# Antibody design against a phage integrase family recombinase from Caballeronia

This site asks a binder to handle charge and nonpolar surface together. Its strands carry several arginines alongside leucine, valine and phenylalanine, with proline-containing loops nearby. Covering the nonpolar side chains displaces water from the charged ones, which then need polar partners in suitable positions. The target is a site-specific recombinase, possibly just one domain of it, and the binder is an antibody Fv.

Target sequence: MPRYVEPKSELAFRNAKTGPKPYLLSDGQGLSLRIRPNGVKTWLLRYRRPGTGKENFLSLGPYPDVSLIEARRRAASARDLVREGTDPVEQ

Starting design: VH: EVQLVESGGGLVQPGGSLRLSCAASGFTFSKSEMSWVRQAPGKGLEWVSLINSSGKTFYADSVKGRFIISRDNSKNTLYLQMNSLRAEDTAVYYCARETDDGDALVWGQGTTVTVSS VL: DIQLTQSPSFLSASVGDRVTITCRASQGIDLFLAWYQQKPGKAPKLLIYGANNLQSGVPSRFSGSGSGTEFKLTISSLQPEDFATYYCQQAGDATPITFGQGTRLEIK

In silico complex, binder last:
């Protein structure tokens, strides 16, 4: 069971190919790019809701409109909110 | 407020054609994924077609080759050209926008298509 | 294609009851499931997205749970306006988008 995912390059996300099913290309720390068969790529942050502990995804925006650098910045901000007890999906 | 208003439904004979329109407002239409979903009388929901923000199109097998989805981003309008209509195409046709969270649909009120002799 | 099967297909219940509707996916779809309410002659209305996120304006008596292949919609205390047909929808396979067959909830 891997605990750590190495960060990826912008090129890895740009060149990610569609498959027959949606999949997640992980950048670590809960950040992934979801690639859907229709070509849509969306940055998602997987986290646990403060208070309930239920697992959730936060959308951080579409690729490439939201760059890898910007997605990482948004993910860090959202993780800070979770750490402080605030659910970022409610922001 | 997101608004989706469908029009263009009506009564048409088998083999005929209709063009449905969906006027959109309250969101950035040009960056949105848009779908048509239909519901035959007394039946469940059936996805028909999708067009993504770059203009790539996808179709259910039941309509492939007969229906053409398109968009005009300058008019914030989604279209469905329906050709070679069959009785089984009789349904309420809904325009739907994929939410910014990416996994759900927001629906218009629908327009009714009746294919009957 | 991912098939969604709802259970029960039909449910009779009283105002004030707690009800649960189940949606099972033929393969794993993570959290990528939505729930809709549809009243006769009306368009479907989004209730729950991402398996467990309440859509804005939806009463808090509605809740969603589950992940992977099994999901539940719960209404904690039925109100008269909740008698409707409920659908689940998967977005784990972007095409085709698929829906459950529906659960019709009626007054006992």
């Amino acid at each position: 069971m891997p605990r750590y995912v190495e960060p990826k390059s912008e090129l890895a996300f740009r060149n990610a190919k569609t498959g027959p099913k949606p999949y997640l290309l992980s950048d670590g720390q809960g950040l992934s790019l979801r690639i859907r068969p229709n070509g849509v790529k969306t940055w998602l942050l997987r986290y646990r809701r403060p208070g309930t502990g239920k697992e959730n995804f936060l959308s951080l925006g579409p690729y490439p409109d939201v760059s890898l650098i910007e997605a990482r910045r948004r993910a860090a901000s959202a993780r800070d909110l979770v750490r402080e007890g605030t659910d970022p999906v409610e922001q | 407020e997101v608004q989706l208003v469908e029009s263009g439904g009506g009564l048409v004979q088998p083999g005929g054609s209709l063009r449905l329109s969906c006027a959109a407002s309250g969101f950035t239409f040009s960056k949105s994924e848009m779908s048509w979903v239909r519901q035959a009388p007394g039946k469940g929901l059936e996805w028909v077609s999708l067009i993504n923000s770059s203009g790539k199109t996808f179709y259910a097998d039941s309509v492939k080759g007969r229906f053409i989805i398109s968009r005009d981003n300058s008019k914030n309008t989604l279209y469905l050209q329906m050709n070679s209509l069959r009785a089984e195409d009789t349904a309420v046709y809904y325009c739907a926008r994929e939410t910014d969270d990416g996994d759900a649909l927001v629906w218009g009120q629908g327009t009714t298509v009746t294919v009957s002799s | 294609d991912i098939q969604l099967t709802q259970s029960p297909s039909f449910l009779s219940a009283s105002v004030g009851d707690r009800v649960t509707i189940t949606c099972r996916a033929s393969q794993g779809i993570d959290l990528f499931l939505a729930w809709y309410q549809q009243k006769p002659g009306k368009a479907p209305k989004l209730l729950i997205y991402g398996a467990n996120n309440l859509q804005s304006g939806v009463p808090s008596r509605f809740s969603g749970s589950g992940s992977g292949t099994e999901f539940k919609l719960t209404i904690s205390s039925l109100q008269p306006e909740d008698f409707a047909t409920y659908y689940c929808q998967q977005a784990g396979d972007a095409t085709p988008i698929t829906f459950g067959q529906g659960t019709r909830l009626e007054i006992k």

All structures and binding changes described here are computational predictions, not laboratory observations. HC and LC denote the antibody's heavy and light chains, each numbered sequentially. Every design is built on, and compared with, the working design, meaning the best one so far.

## 1. LC F32Y

The LC F32Y swap is predicted to be strongly deleterious. In the starting design, this CDR-L1 phenylalanine rests against target R34, L44 and F57, whereas the tyrosine variant cannot be placed reliably. Tyrosine adds only a hydroxyl, which suggests a snug, largely nonpolar spot with little room for a polar group.

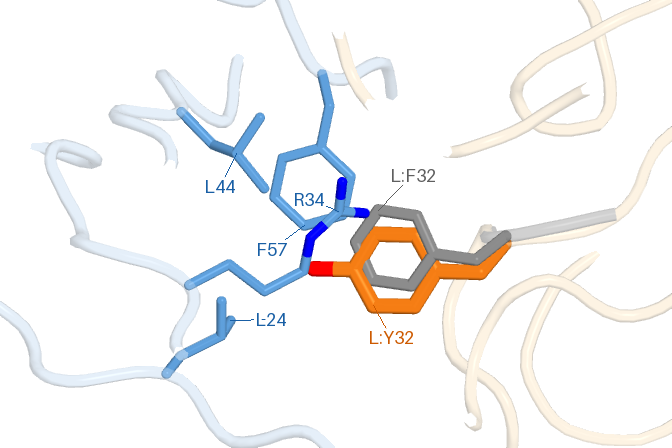
LC F32Y near target L24, R34, L44 and F57, with the old side chain gray, the new one orange and the target's residues blue. In every panel, a dashed line is a polar contact in that particular model; only those that persist from model to model count as bonds in the text.

## 2. HC K31R and LC N53R

With HC K31R and LC N53R together, the modelled interaction gets much weaker. HC K31 in CDR-H1 originally forms a salt bridge with target D65, and LC N53 in CDR-L2 hydrogen-bonds to target R49 and N56. No dependable complex emerges for the variant. The HC swap preserves charge, while the LC swap puts a positive charge beside a target arginine. Repulsion is plausible, but the pair cannot be separated.

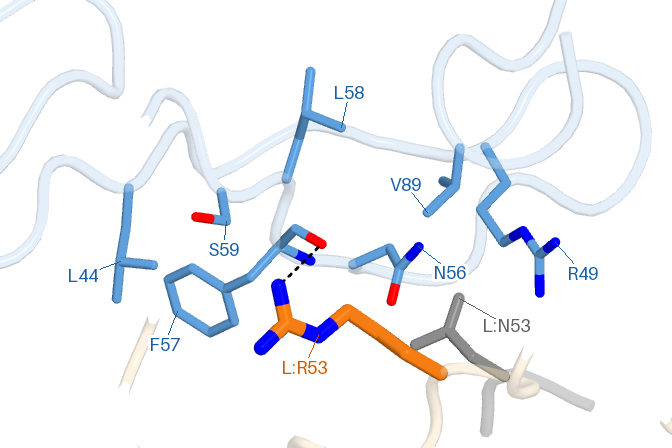
LC N53R with target residues including R49, N56, F57 and V89.

## 3. LC F32W and LC A91L

Combining LC F32W with LC A91L is expected to reduce affinity sharply. LC A91 in CDR-L3 only grazes target R34 and R36, and LC F32 also lies against that R34. Both swaps add bulk in the same neighborhood, and the variant's position is uncertain. Crowding could be responsible, through either swap or both.

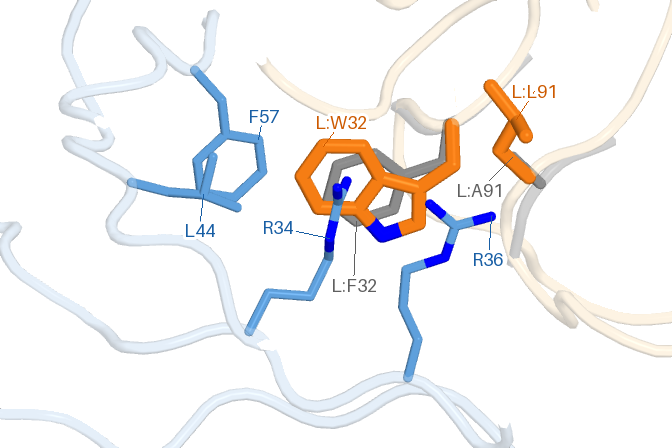
LC F32W and LC A91L near target R34, R36, L44 and F57.

## 4. HC K56R

The HC K56R design is expected to be a stronger binder. The CDR-H2 lysine has no lasting contact with the target, while the arginine just brushes target P37. Its broad guanidinium group may suit the edge of this loop, though so light a touch hardly explains the gain. This becomes the working design.

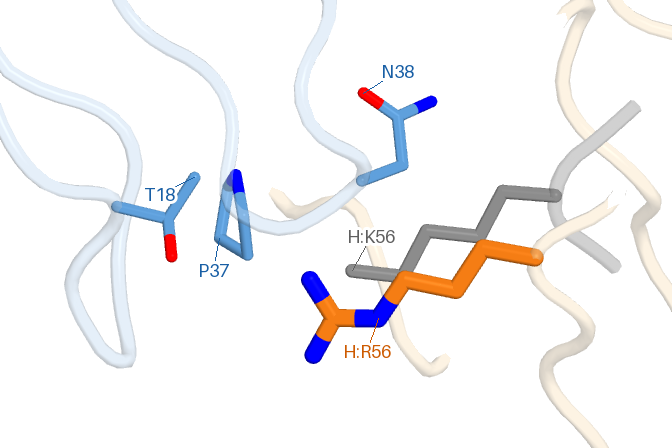
HC K56R beside target T18, P37 and N38.

## 5. HC F58Y

For HC F58Y, the predicted effect is strongly negative. Either ring at this CDR-H2 position lies against target N38. The losses appear in CDR-H3, where the HC G102 backbone no longer hydrogen-bonds to target R36 and HC D103 loses its salt bridge to target R34. The hydroxyl may shift how the antibody sits, but the local contact offers no explanation.

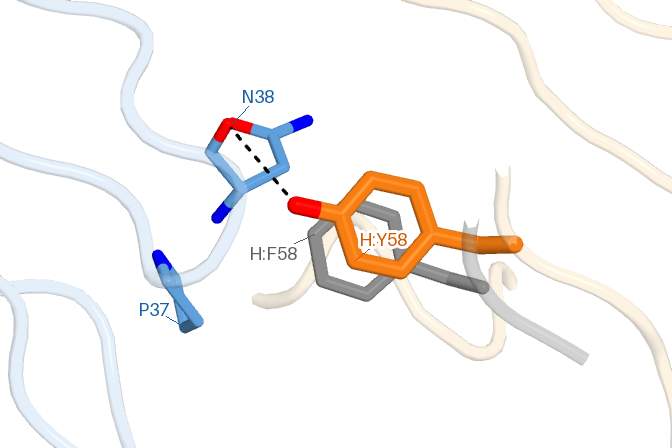
HC F58Y beside target P37 and N38.

## 6. LC D30E and LC F32Q

The design carrying LC D30E and LC F32Q is expected to be a far weaker binder. LC D30 in CDR-L1 normally pairs with target R46 and leans on target F57. Glutamate extends that charge farther out, while glutamine replaces the LC F32 ring with a flexible polar side chain. The variant finds no reliable placement, and either swap could be the cause.

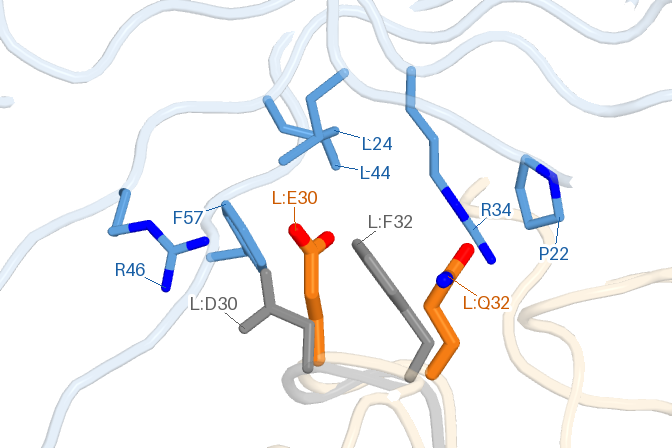
LC F32Q and LC D30E, with the variant laid onto the earlier design's pose, near target R34, L44, R46 and F57.

## 7. HC N52Q and LC F32R

Together, HC N52Q and LC F32R are predicted to be severely deleterious. HC N52 in CDR-H2 hydrogen-bonds to the backbone of target N38, a fit that a longer amide might disturb. Arginine at LC 32 would bring positive charge next to target R34 and onto nonpolar surface. With the complex unresolved and the swaps combined, both explanations remain inferences.

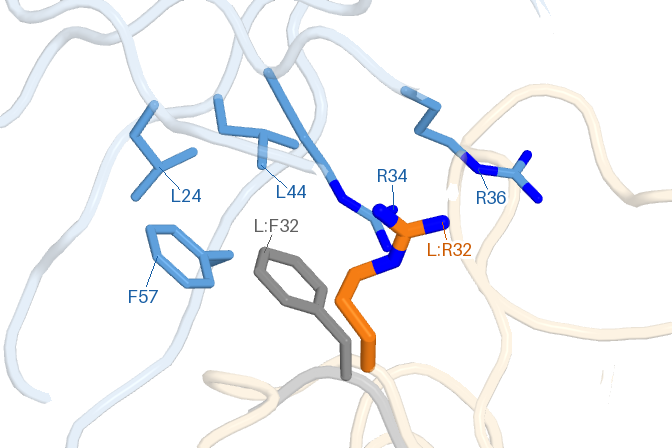
LC F32R, with the variant laid onto the earlier design's pose, near target R34, R36, L44 and F57.

## 8. LC A94D

LC A94D is expected to reduce affinity greatly. The CDR-L3 alanine lightly touches target R36, P37 and N38, and the aspartate variant has no trustworthy binding geometry. An acid near an arginine looks attractive, but a carboxylate is costly to bury unless it meets its partner well. The present arrangement may not allow that.

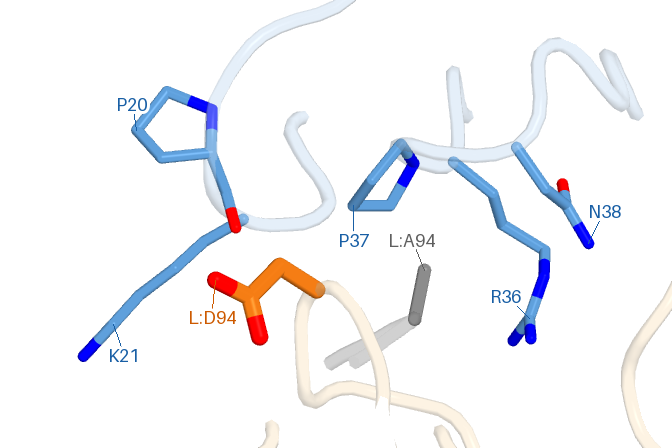
LC A94D among target P20, K21, R36, P37 and N38.

## 9. LC N52H

With LC N52H, the modelled interaction gets weaker. The CDR-L2 asparagine hydrogen-bonds to target R49 through both its backbone and its side chain, and also to the backbone of target E55. Histidine keeps only the E55 bond, and neighboring LC N53 also lets go of target R49. The compact amide probably fits this polar network better than a ring does.

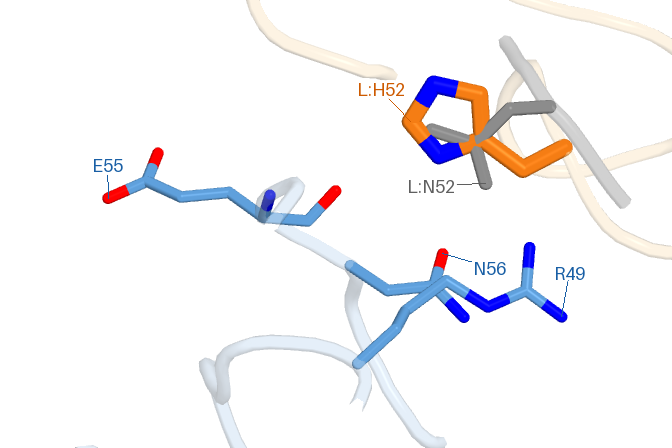
LC N52H beside target R49, E55 and N56.

## 10. LC F32K

The predicted effect of LC F32K is large and negative. The ring's contacts with target R34, L44 and F57 give way to an ill-defined complex. Lysine offers no flat face and adds charge beside an arginine. Since tyrosine alone also fares badly, the position seems to need phenylalanine's particular shape and nonpolar character.

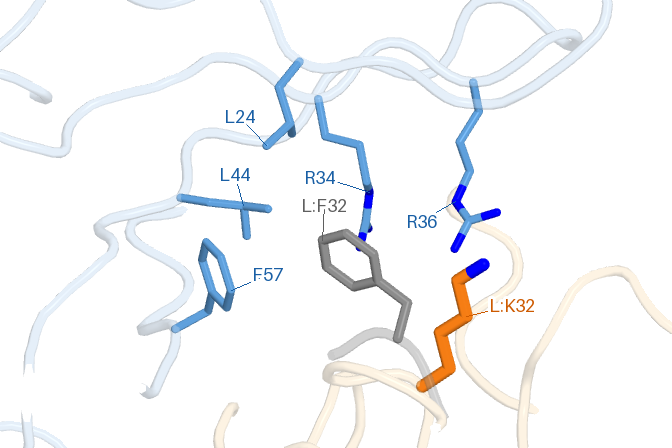
LC F32K near target L24, R34, R36, L44 and F57.

## 11. HC D101S

The HC D101S design is expected to be a much weaker binder. The CDR-H3 aspartate sits against target S59 without forming a salt bridge, and the serine variant cannot be positioned with confidence. Serine may simply be too small to fill this space, although the contacts do not establish that.

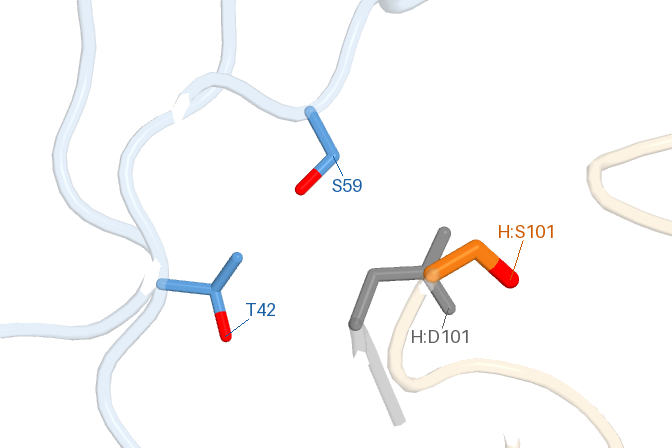
HC D101S, with the variant laid onto the earlier design's pose, near target T42 and S59.

## 12. LC D30T

LC D30T is predicted to be highly deleterious. Threonine cannot reproduce the aspartate's salt bridge to target R46, and its branched shape may sit differently against target F57. No convincing complex is found. This isolated swap suggests that the short acidic side chain helps anchor CDR-L1.

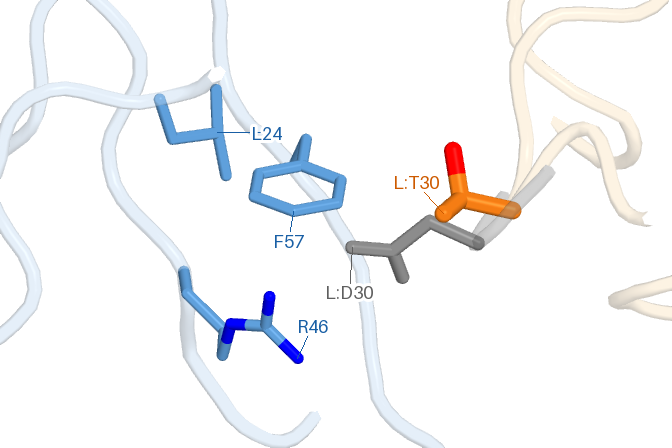
LC D30T near target L24, R46 and F57.

## 13. HC D103A

With HC D103A, the modelled interaction gets far weaker. The CDR-H3 aspartate pairs with target R34, whereas alanine makes no persistent contact. Target R36 also loses its salt bridge with HC E98 and its hydrogen bond to the HC G102 backbone, while HC D100 comes to rest on target T42. The loop appears to rearrange, so the cost may extend well beyond the deleted charge.

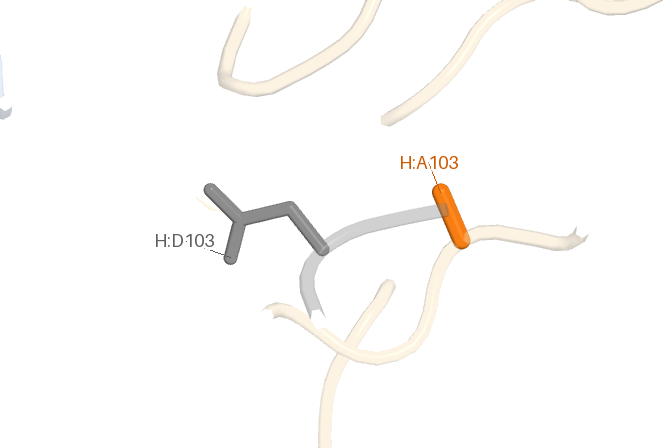
HC D103A, with the old binder laid onto the new pose and no target residue close enough to be drawn.

## 14. HC N52T and HC D101L

Pairing HC N52T with HC D101L is expected to enhance affinity greatly. Threonine trades the asparagine's hydrogen bond to the target N38 backbone for close contact with target N38 and V40, and HC R56 now bonds to that backbone instead. Leucine reaches target L44, where the aspartate lay against target S59.

The gain comes despite losing the HC G102 bond to target R36 and the HC D103 salt bridge to target R34, so neither is indispensable. Better nonpolar coverage probably compensates, though neither swap can be credited alone. Both join HC K56R in the working design.

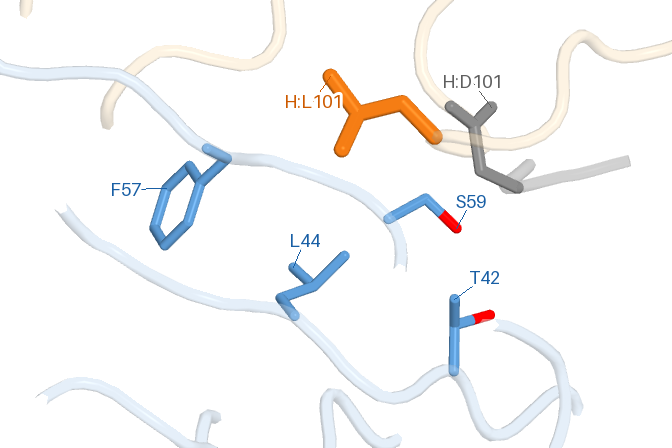
HC D101L near target T42, L44, F57 and S59.

## 15. HC L105D

The predicted effect of HC L105D is negative. Neither side chain at this CDR-H3 position keeps in contact with the target. HC D100 actually gains contacts, nestling against target T42 and hydrogen-bonding to target T42 and S59, so the interface does not explain the decline. The leucine may help support the antibody's own loop.

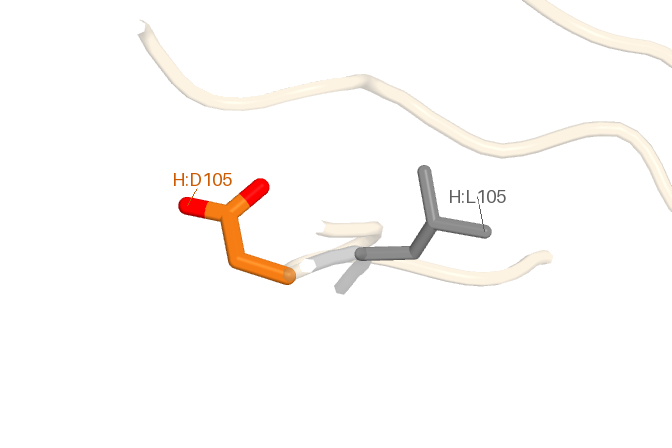
HC L105D, with no target residue close enough to be drawn.

## 16. HC E33D and LC N53V

The design with HC E33D and LC N53V is expected to be a much weaker binder. HC E33 in CDR-H1 lies against target V40, which a shorter acid may struggle to reach. Valine lacks the amide with which LC N53 bonds to target R49 and N56. The variant's placement is unreliable, and the individual effects are unknown.

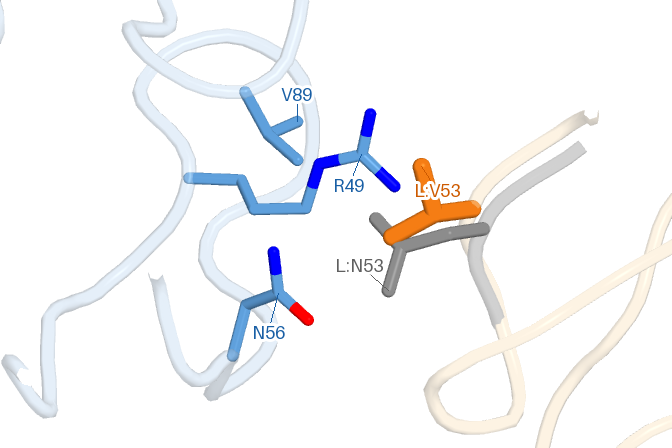
LC N53V near target R49, N56 and V89.

## 17. LC A94D

On the current working design, LC A94D is predicted to be beneficial. The alanine rests on target P37, whereas aspartate meets target P22 and forms a salt bridge with target R36. New contacts also appear between LC T95 and target P37, LC D93 and target K21, and HC L101 and target F57.

The same swap has a strongly negative predicted effect in design 8, and the two backgrounds differ only by HC N52T and HC D101L. Those swaps presumably reposition the interface so that the carboxylate can reach its partner. LC A94D is carried forward.

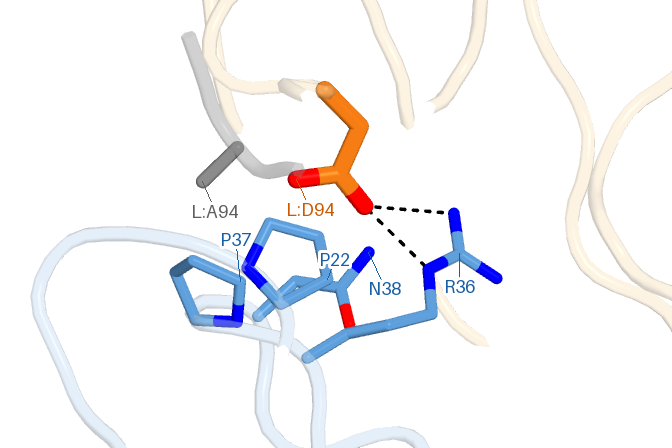
LC A94D, with the old binder laid onto the new pose, near target P22, R36, P37 and N38.

## The resulting antibody

Design 17 is the best overall, carrying HC N52T, HC K56R, HC D101L and LC A94D. Its interface is modelled with confidence, and it is expected to be a far stronger binder than the starting design.

Final design: VH: EVQLVESGGGLVQPGGSLRLSCAASGFTFSKSEMSWVRQAPGKGLEWVSLITSSGRTFYADSVKGRFIISRDNSKNTLYLQMNSLRAEDTAVYYCARETDLGDALVWGQGTTVTVSS VL: DIQLTQSPSFLSASVGDRVTITCRASQGIDLFLAWYQQKPGKAPKLLIYGANNLQSGVPSRFSGSGSGTEFKLTISSLQPEDFATYYCQQAGDDTPITFGQGTRLEIK

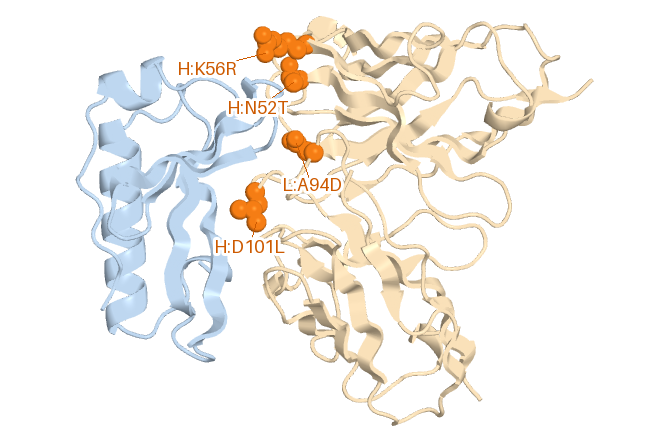
The whole final complex, with the target pale blue, the binder pale orange and side chains that differ from the start as orange spheres.

## What this target wants from a binder

The predictions favor well-fitted nonpolar side chains over target L44 and F57: phenylalanine at LC 32, LC L31 alongside, and leucine at HC 101, whose support comes jointly with threonine at HC 52. That threonine and HC F58 cover target N38, with arginine preferred to lysine at nearby HC 56.

Around this center, the models favor precisely placed polar partners. LC D30 meets target R46, while HC E98 and, in the right background, LC D94 meet target R36. The amides of LC N52 and N53 serve target R49, and HC K31 pairs with target D65.

The predictions argue against added hydroxyls at LC 32 or HC 58, positive charge at LC 32, a ring at LC 52, and shrinking HC 101 to serine or HC 103 to alanine. They also give no support to adding acids simply because the site is basic: aspartate is unfavorable at HC 105, and at LC 94 it helps only once the surrounding interface has changed.